The target is the DC-UbP/UBTD2 N-terminal domain-containing protein from Andropogoneae.

Target sequence: MGCAGSTPKVDENSKKLKKPKAWKHTQPITPAQLKQMRDEFWDTAPHYGGQKEIWDALRVAAESDLALAQTIVDSAGIIISNPDMTLCYDERGAKYELPKYVLSEPTNLIRDG

Starting minibinder sequence: QSSSELEEQILRFLSSKSPEEAIRILRRLIRVFERLLERYLEKFRRLAESGGEDDEEEEEELERKIEFTQEIIEVLEKIYEEAEKELSSHSSQ

This is the structural model for those sequences.
Amino acid sequence: MGCAGSTPKVDENSKKLKKPKAWKHTQPITPAQLKQMRDEFWDTAPHYGGQKEIWDALRVAAESDLALAQTIVDSAGIIISNPDMTLCYDERGAKYELPKYVLSEPTNLIRDG
Amino acid sequence: QSSSELEEQILRFLSSKSPEEAIRILRRLIRVFERLLERYLEKFRRLAESGGEDDEEEEEELERKIEFTQEIIEVLEKIYEEAEKELSSHSSQ
């Protein structure tokens, strides 16, 4: 099926990314615990669907500032549904859901000081 | 956006990172975009193999994606080489 012009064109104008809202974890956690939670998410999420290159791009974007994250998302053809990146789609319509804990730190992060 | 603007954007993000962390981030970014480029090039090759009945609009979009992705990789590799040189220079002390 190689017909031209019949496929709906995906809007390439992505919404501008915003900082995630402040959130509080159900109990205080350490930076090491947060890192472990994040690593587990990124290691397991691709097994449930989507394309590996999109998951890899989202991982780097989540670790980046807003400006760089925007560039990554736009260049990879990722369609932003929620401006805080918690809900995204690829050009084939696959859904990617990111928990807040991979996108920002909770307000009750334990810091030894 | 121009390649100099992209370079400035990346350098600004990395300015708060240690050289070791910057290199790690850059390596990951390069790998991401190299994999994306491989996917775009494979799709382009398949379009070429299907003959002269290809969707012209799709082919043009793919060419733009390939070119932009190559530009990003070039910028990242430039920054990576500079960071690696700085780390080597530092480690000799």
């Amino acid at each position: 099926m190689g017909c031209a012009g019949s496929t709906p064109k995906v809007d390439e104008n992505s919404k501008k990314l915003k900082k995630p809202k402040a959130w509080k974890h159900t109990q205080p956690i350490t930076p090491a615990q947060l890192k472990q939670m994040r690593d587990e998410f990124w290691d397991t999420a691709p097994h449930y669907g989507g394309q590996k290159e999109i998951w890899d791009a989202l991982r780097v974007a989540a670790e980046s500032d807003l400006a760089l994250a925007q560039t990554i998302v736009d260049s990879a053809g990722i369609i932003i549904s929620n401006p805080d990146m918690t809900l995204c789609y690829d050009e084939r319509g696959a859904k990617y859901e990111l928990p807040k804990y991979v996108l920002s730190e909770p307000t009750n992060l334990i810091r030894d000081g | 956006q121009s390649s100099s603007e992209l370079e400035e954007q990346i350098l600004r993000f990395l300015s708060s990172k240690s050289p070791e962390e910057a290199i790690r981030i850059l390596r990951r970014l390069i790998r991401v975009f190299e994999r994306l480029l491989e996917r775009y090039l494979e799709k382009f090759r398949r379009l070429a193999e299907s003959g002269g009945e290809d969707d012209e609009e799709e082919e043009e979009e793919l060419e733009r994606k390939i070119e932009f992705t190559q530009e990003i990789i070039e910028v990242l590799e430039k920054i990576y080489e500079e960071a690696e040189k700085e780390l080597s220079s530092h480690s000799s002390q």

Every structure and every effect on binding described here is computed rather than measured.

The first candidate gives the binder glutamate in place of Gln9, glutamine in place of Ile10 and lysine in place of Glu57. Under these changes, interaction with the target is predicted to be strongly disfavoured. In the starting design, Gln9 on helix 1 hydrogen-bonds to the target's Thr71 and Ala67 backbone, Ile10 grazes target Leu68, and Glu57 has no lasting partner. The candidate cannot be placed reliably on the target, and the loss cannot be assigned to any one change.

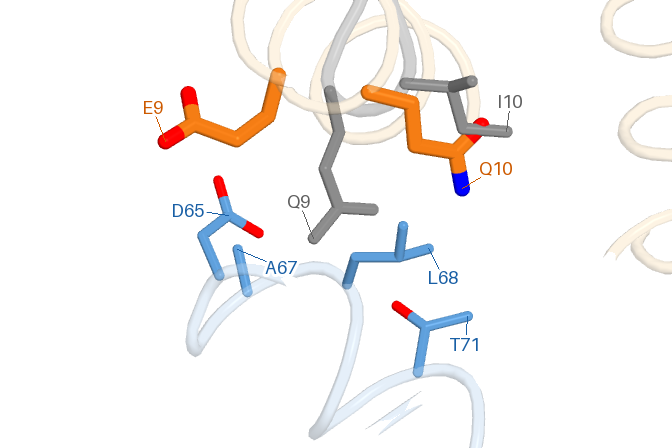
Glutamate in place of Gln9 and glutamine in place of Ile10, with old side chains in gray, new ones in orange, and target Asp65, Ala67, Leu68 and Thr71 in blue. The close-ups each come from a single predicted structure, whose polar contacts are dashed; only those that persist from model to model count as bonds in the text.

Consider leucine in place of Glu57. Relative to the starting design, predicted affinity is neither raised nor lowered. Neither side chain at this helix 3 position engages the target steadily, which probably explains why trading a charge for a hydrophobic group matters so little. The change is not kept.

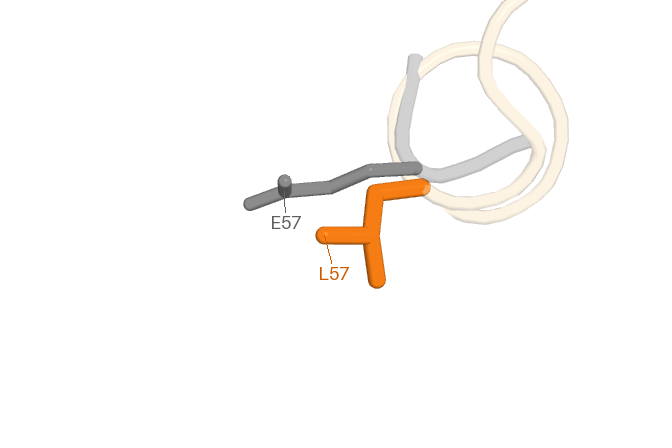
Leucine in place of Glu57, with the old binder laid onto the new pose and no target residue near enough to draw.

Binding is next modelled for histidine in place of Val32, which hurts it. The valine, on helix 2, rests against target Asp56 and Ala57. Histidine reaches target Glu53, Ile54, Ala57 and Ala76 and hydrogen-bonds to the Glu53 backbone. The wider contact brings no benefit, perhaps because a polar ring is costly to bury where a small hydrophobic group fits.

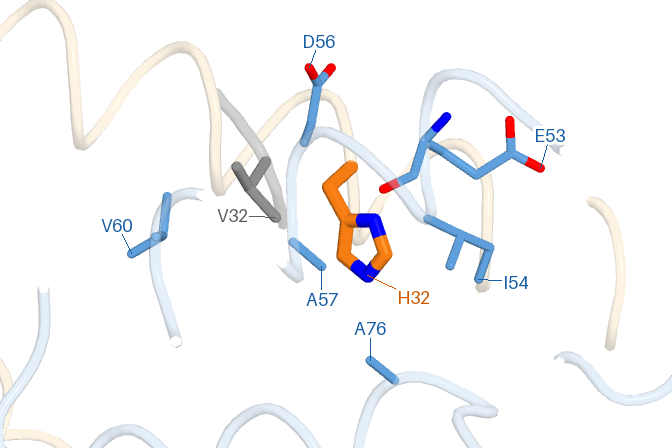
Histidine in place of Val32, with target Glu53, Ile54, Asp56, Ala57, Val60 and Ala76.

With aspartate in place of Phe33, interaction is expected to be disfavoured. The phenylalanine ring on helix 2 lies against target Ile72 and Ser75, whereas aspartate only brushes Ser75. A short, charged side chain seems a poor substitute for hydrophobic cover over Ile72.

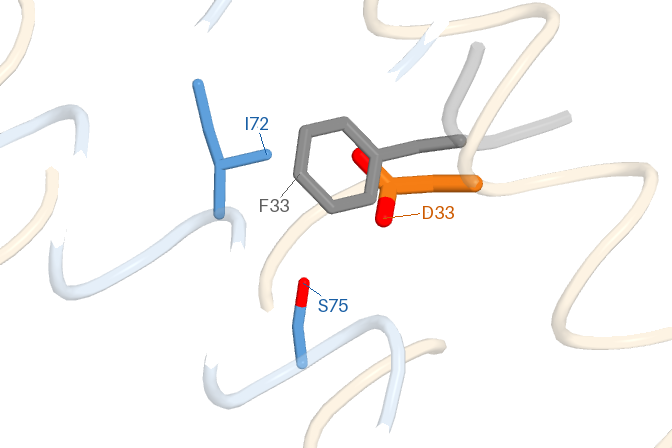
Aspartate in place of Phe33, with target Ile72 and Ser75.

Consider instead arginine in place of Phe33. Predicted affinity falls far below that of the starting design. No dependable bound arrangement emerges, so there are no new contacts to set against the ring's packing on target Ile72 and Ser75. Since charges of both signs fare poorly, the position probably needs nonpolar character.

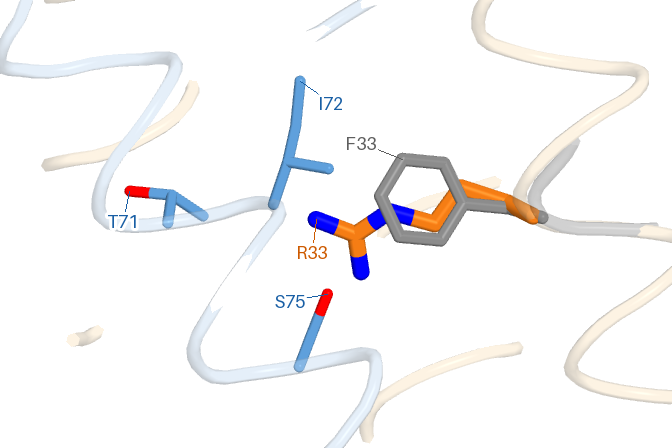
Arginine in place of Phe33, laid onto the earlier design's pose, with target Thr71, Ile72 and Ser75.

Binding is computed for alanine in place of Gln9, which helps it. The glutamine's hydrogen bonds to target Ala67 and Thr71 disappear, and alanine settles against target Leu68. A methyl group may suit this largely nonpolar patch better than an amide, which must shed water to form its bonds. This candidate becomes the best design so far, and Ala9 is carried forward.

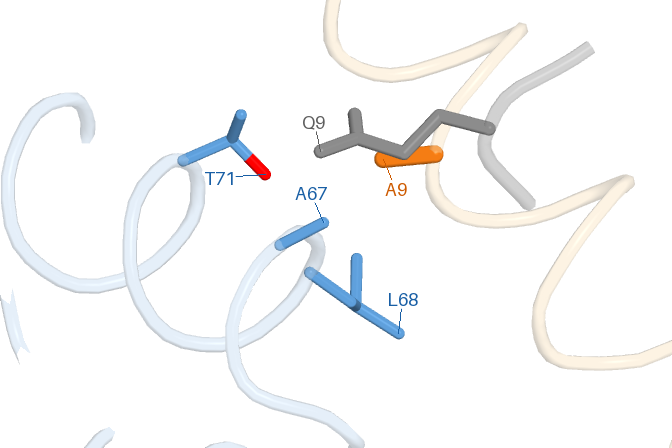
Alanine in place of Gln9, with target Ala67, Leu68 and Thr71.

With alanine in place of Arg35, interaction is predicted to be favoured. The arginine, on helix 2, forms a salt bridge with target Asp56 and leans on Glu53, but also lies near the positive charge of target Lys52. Alanine retains only a light touch on Glu53. Relief from repulsion, or from having to order a long side chain, plausibly outweighs the lost salt bridge. Ala35 joins Ala9 in the best design so far.

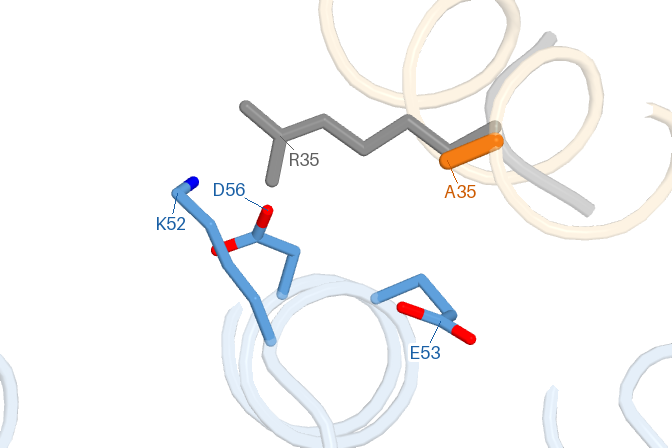
Alanine in place of Arg35, with target Lys52, Glu53 and Asp56.

Consider isoleucine in place of Leu36. Relative to the best design so far, modelled affinity is lowered. Leucine on helix 2 spans target Glu53 and Ala76, while isoleucine meets only Ala76. The binder's Arg39 also lets go of target Gln51, and its Phe68 of target Ser75. As the two side chains are isomers, shape is the likely cause: branching nearer the backbone may shorten the reach and unsettle neighbouring packing.

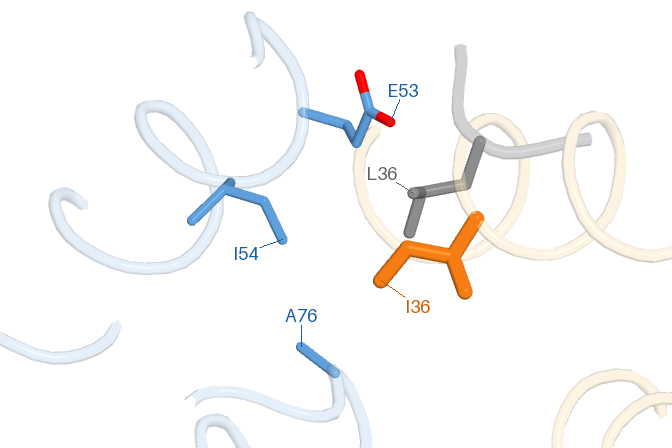
Isoleucine in place of Leu36, with target Glu53, Ile54 and Ala76.

The next candidate combines valine in place of Ile10, glutamate in place of Arg46 and histidine in place of Thr69, which together neither help nor hurt computed binding. Valine loosens the contact with target Leu68, while histidine on helix 3 gains a hydrogen bond to the backbone of target Ser75. Position 46 stays out of contact, and binder Arg39 loses target Gln51. Gains and losses may cancel, or all may be small; none of the changes is kept.

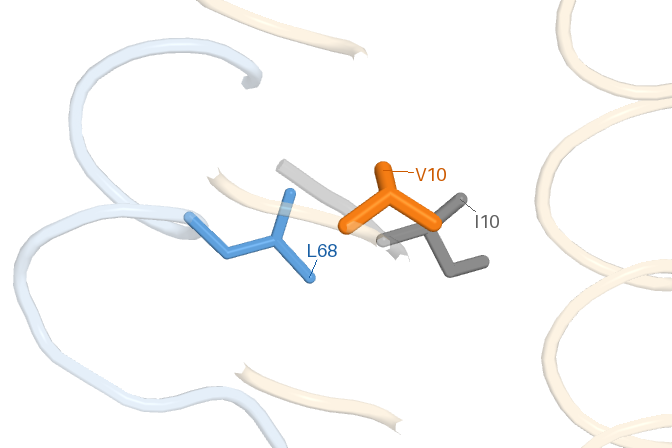
Valine in place of Ile10, with target Leu68.

With arginine in place of Leu11, glutamate in place of Arg46 and tyrosine in place of Glu61, interaction is expected to be disfavoured. None of the original residues has a steady target partner. The tyrosine on helix 3 skims target Glu91, while binder Lys65 loses its salt bridge to that residue and Arg39 again parts from target Gln51. These indirect losses could contribute, although the changes are not separated.

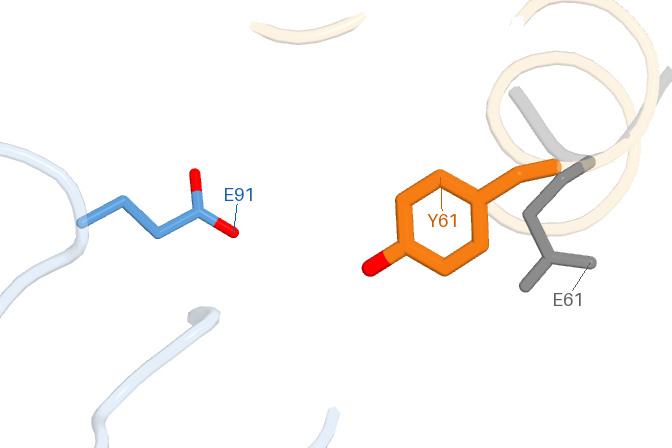
Tyrosine in place of Glu61, with target Glu91 and the old binder laid onto the new pose.

Consider histidine in place of Phe13. Predicted affinity is lowered. Phenylalanine on helix 1 covers Ser64 and Asp65 in a target loop, along with Leu68 in the following helix. Histidine keeps Ser64 and Leu68 but loses Asp65, suggesting that a smaller, more polar ring fills this site less well.

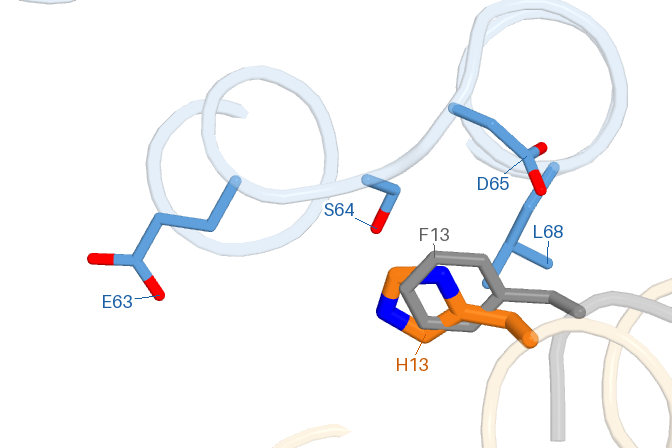
Histidine in place of Phe13, with target Glu63, Ser64, Asp65 and Leu68.

Binding is also modelled for alanine in place of Phe13, which hurts it greatly. Alanine touches target Ala67 and Leu68 but leaves Ser64 and Asp65, and the binder shifts: its Ala9 loses target Leu68, while its own Ile72 meets target Ser75. Taken with the histidine result, this suggests that a large hydrophobic ring holds helix 1 in position.

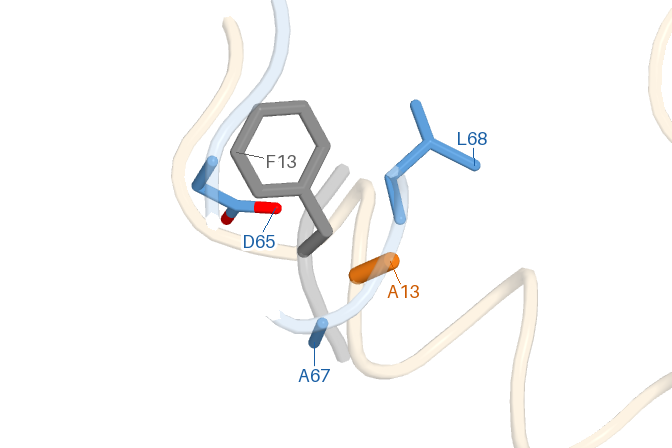
Alanine in place of Phe13, with target Asp65, Ala67 and Leu68 and the old binder laid onto the new pose.

With asparagine in place of Leu29, interaction is predicted to be strongly disfavoured. The leucine on helix 2 nestles against target Val60 and Ile72, whereas the candidate has no convincing placement. Those aliphatic side chains offer an amide no hydrogen-bond partner, so the change probably disrupts a hydrophobic centre of the interface.

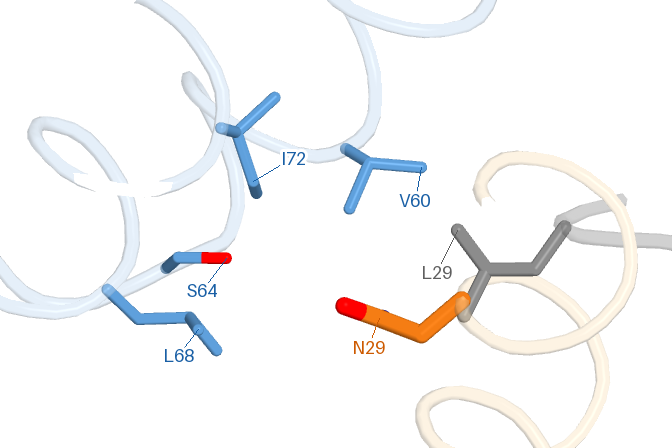
Asparagine in place of Leu29, with target Val60, Ser64, Leu68 and Ile72.

Consider glutamine in place of Ile10, now on its own. Computed affinity is sharply lowered. Isoleucine sits against target Leu68 in the best design so far, and with glutamine the bound arrangement becomes uncertain. Valine is tolerated here, at least in combination, so polarity is the likely difficulty. The same change may have contributed to the first candidate's result.

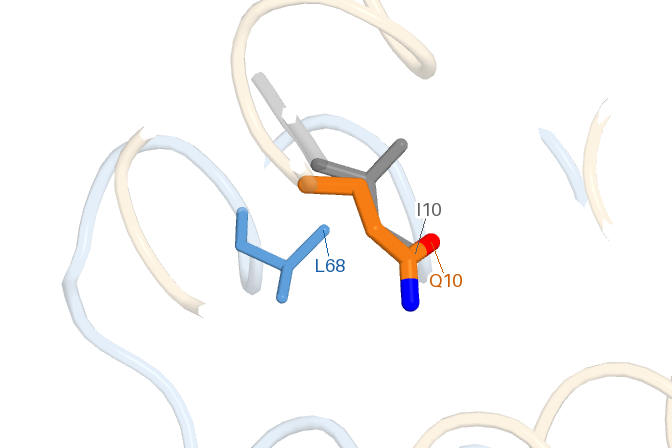
Glutamine in place of Ile10, with target Leu68.

Another candidate combines alanine in place of Leu6, tyrosine in place of Phe68 and histidine in place of Thr69, which together greatly help predicted binding. On helix 1, alanine largely gives up the leucine's contact with target Thr71. On helix 3, tyrosine preserves the ring's packing against target Ser75 and adds a hydrogen bond to it, while histidine bonds to the Ser75 backbone where threonine had no steady contact. Binder Tyr40 and Lys43 gain a hydrogen bond and a salt bridge, respectively, to target Glu91. Binder Ala9 moves from target Leu68 to Ala67, and Arg39 releases target Gln51.

The added polar bonds plausibly underlie the gain, but no single change can be credited, particularly as His69 makes the same bond in an earlier, neutral candidate. All three changes are carried forward.

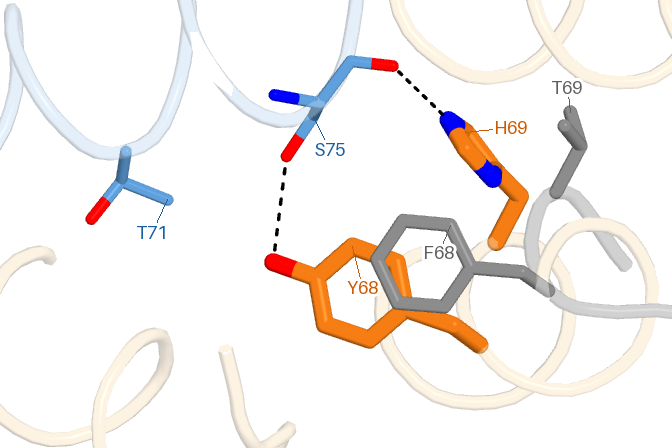
Tyrosine in place of Phe68 and histidine in place of Thr69, with target Thr71 and Ser75.

With glutamate in place of Arg46 as the only change, interaction is expected to be essentially unaffected. Neither residue at this helix 2 position holds a contact with the target, consistent with its tolerance of charge reversal. Arg46 stays.

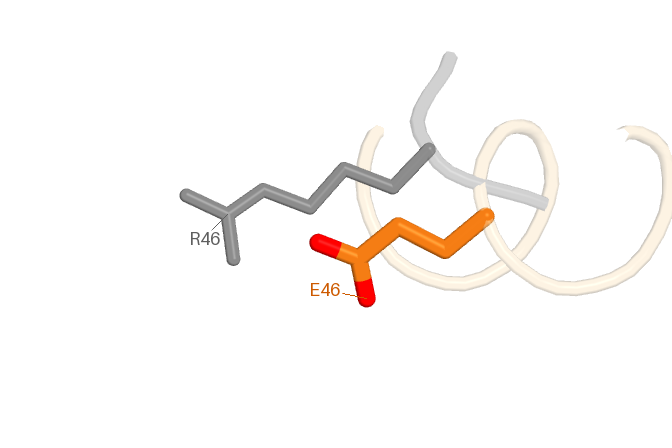
Glutamate in place of Arg46, with no target residue near enough to draw.

Consider alanine in place of Arg28. Modelled affinity is neither raised nor lowered. The arginine on helix 2 pairs with target Glu63 but lies close to the like-charged target Arg59. Alanine removes both interactions and just reaches target Val60, while binder Tyr40 loses its bond to target Glu91. Lost attraction and relieved repulsion may roughly balance, and the change is not kept.

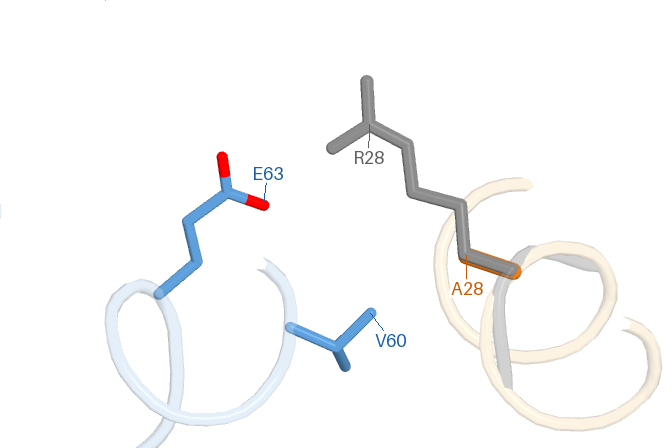
Alanine in place of Arg28, with target Val60 and Glu63.

The best design overall carries alanine in place of each of Leu6, Gln9 and Arg35, tyrosine in place of Phe68 and histidine in place of Thr69. It is predicted to bind far better than the starting design, through a confidently modelled interface.

Final sequence: QSSSEAEEAILRFLSSKSPEEAIRILRRLIRVFEALLERYLEKFRRLAESGGEDDEEEEEELERKIEYHQEIIEVLEKIYEEAEKELSSHSSQ

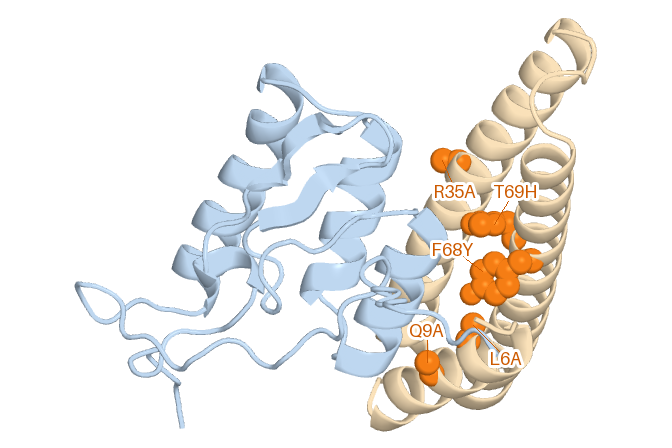
The whole final complex, with the target in pale blue, the binder in pale orange and the side chains that differ from the start as orange spheres.

Against this target, the predictions favour hydrophobic side chains over the target's Val60, Leu68 and Ile72: aliphatic residues at binder positions 10 and 29, and phenylalanine at 13 and 33. Beside these, valine is preferred to histidine at 32 and leucine to isoleucine at 36. Alanine is favoured at 9 and 35, even at the cost of hydrogen bonds or a salt bridge. The preferred polar contacts run from binder Tyr68 and His69, introduced together with Ala6, to target Ser75. They are accompanied by bonds from binder Tyr40, Lys43 and Lys65 to target Glu91 and from Arg39 to target Glu53, positions whose importance is not tested directly. Binder positions 28, 46 and 57 tolerate the single changes tried. The predictions argue against putting polar or charged groups into the hydrophobic patch, against shrinking Phe13 and, more tentatively, against a positive charge beside the target's Lys52.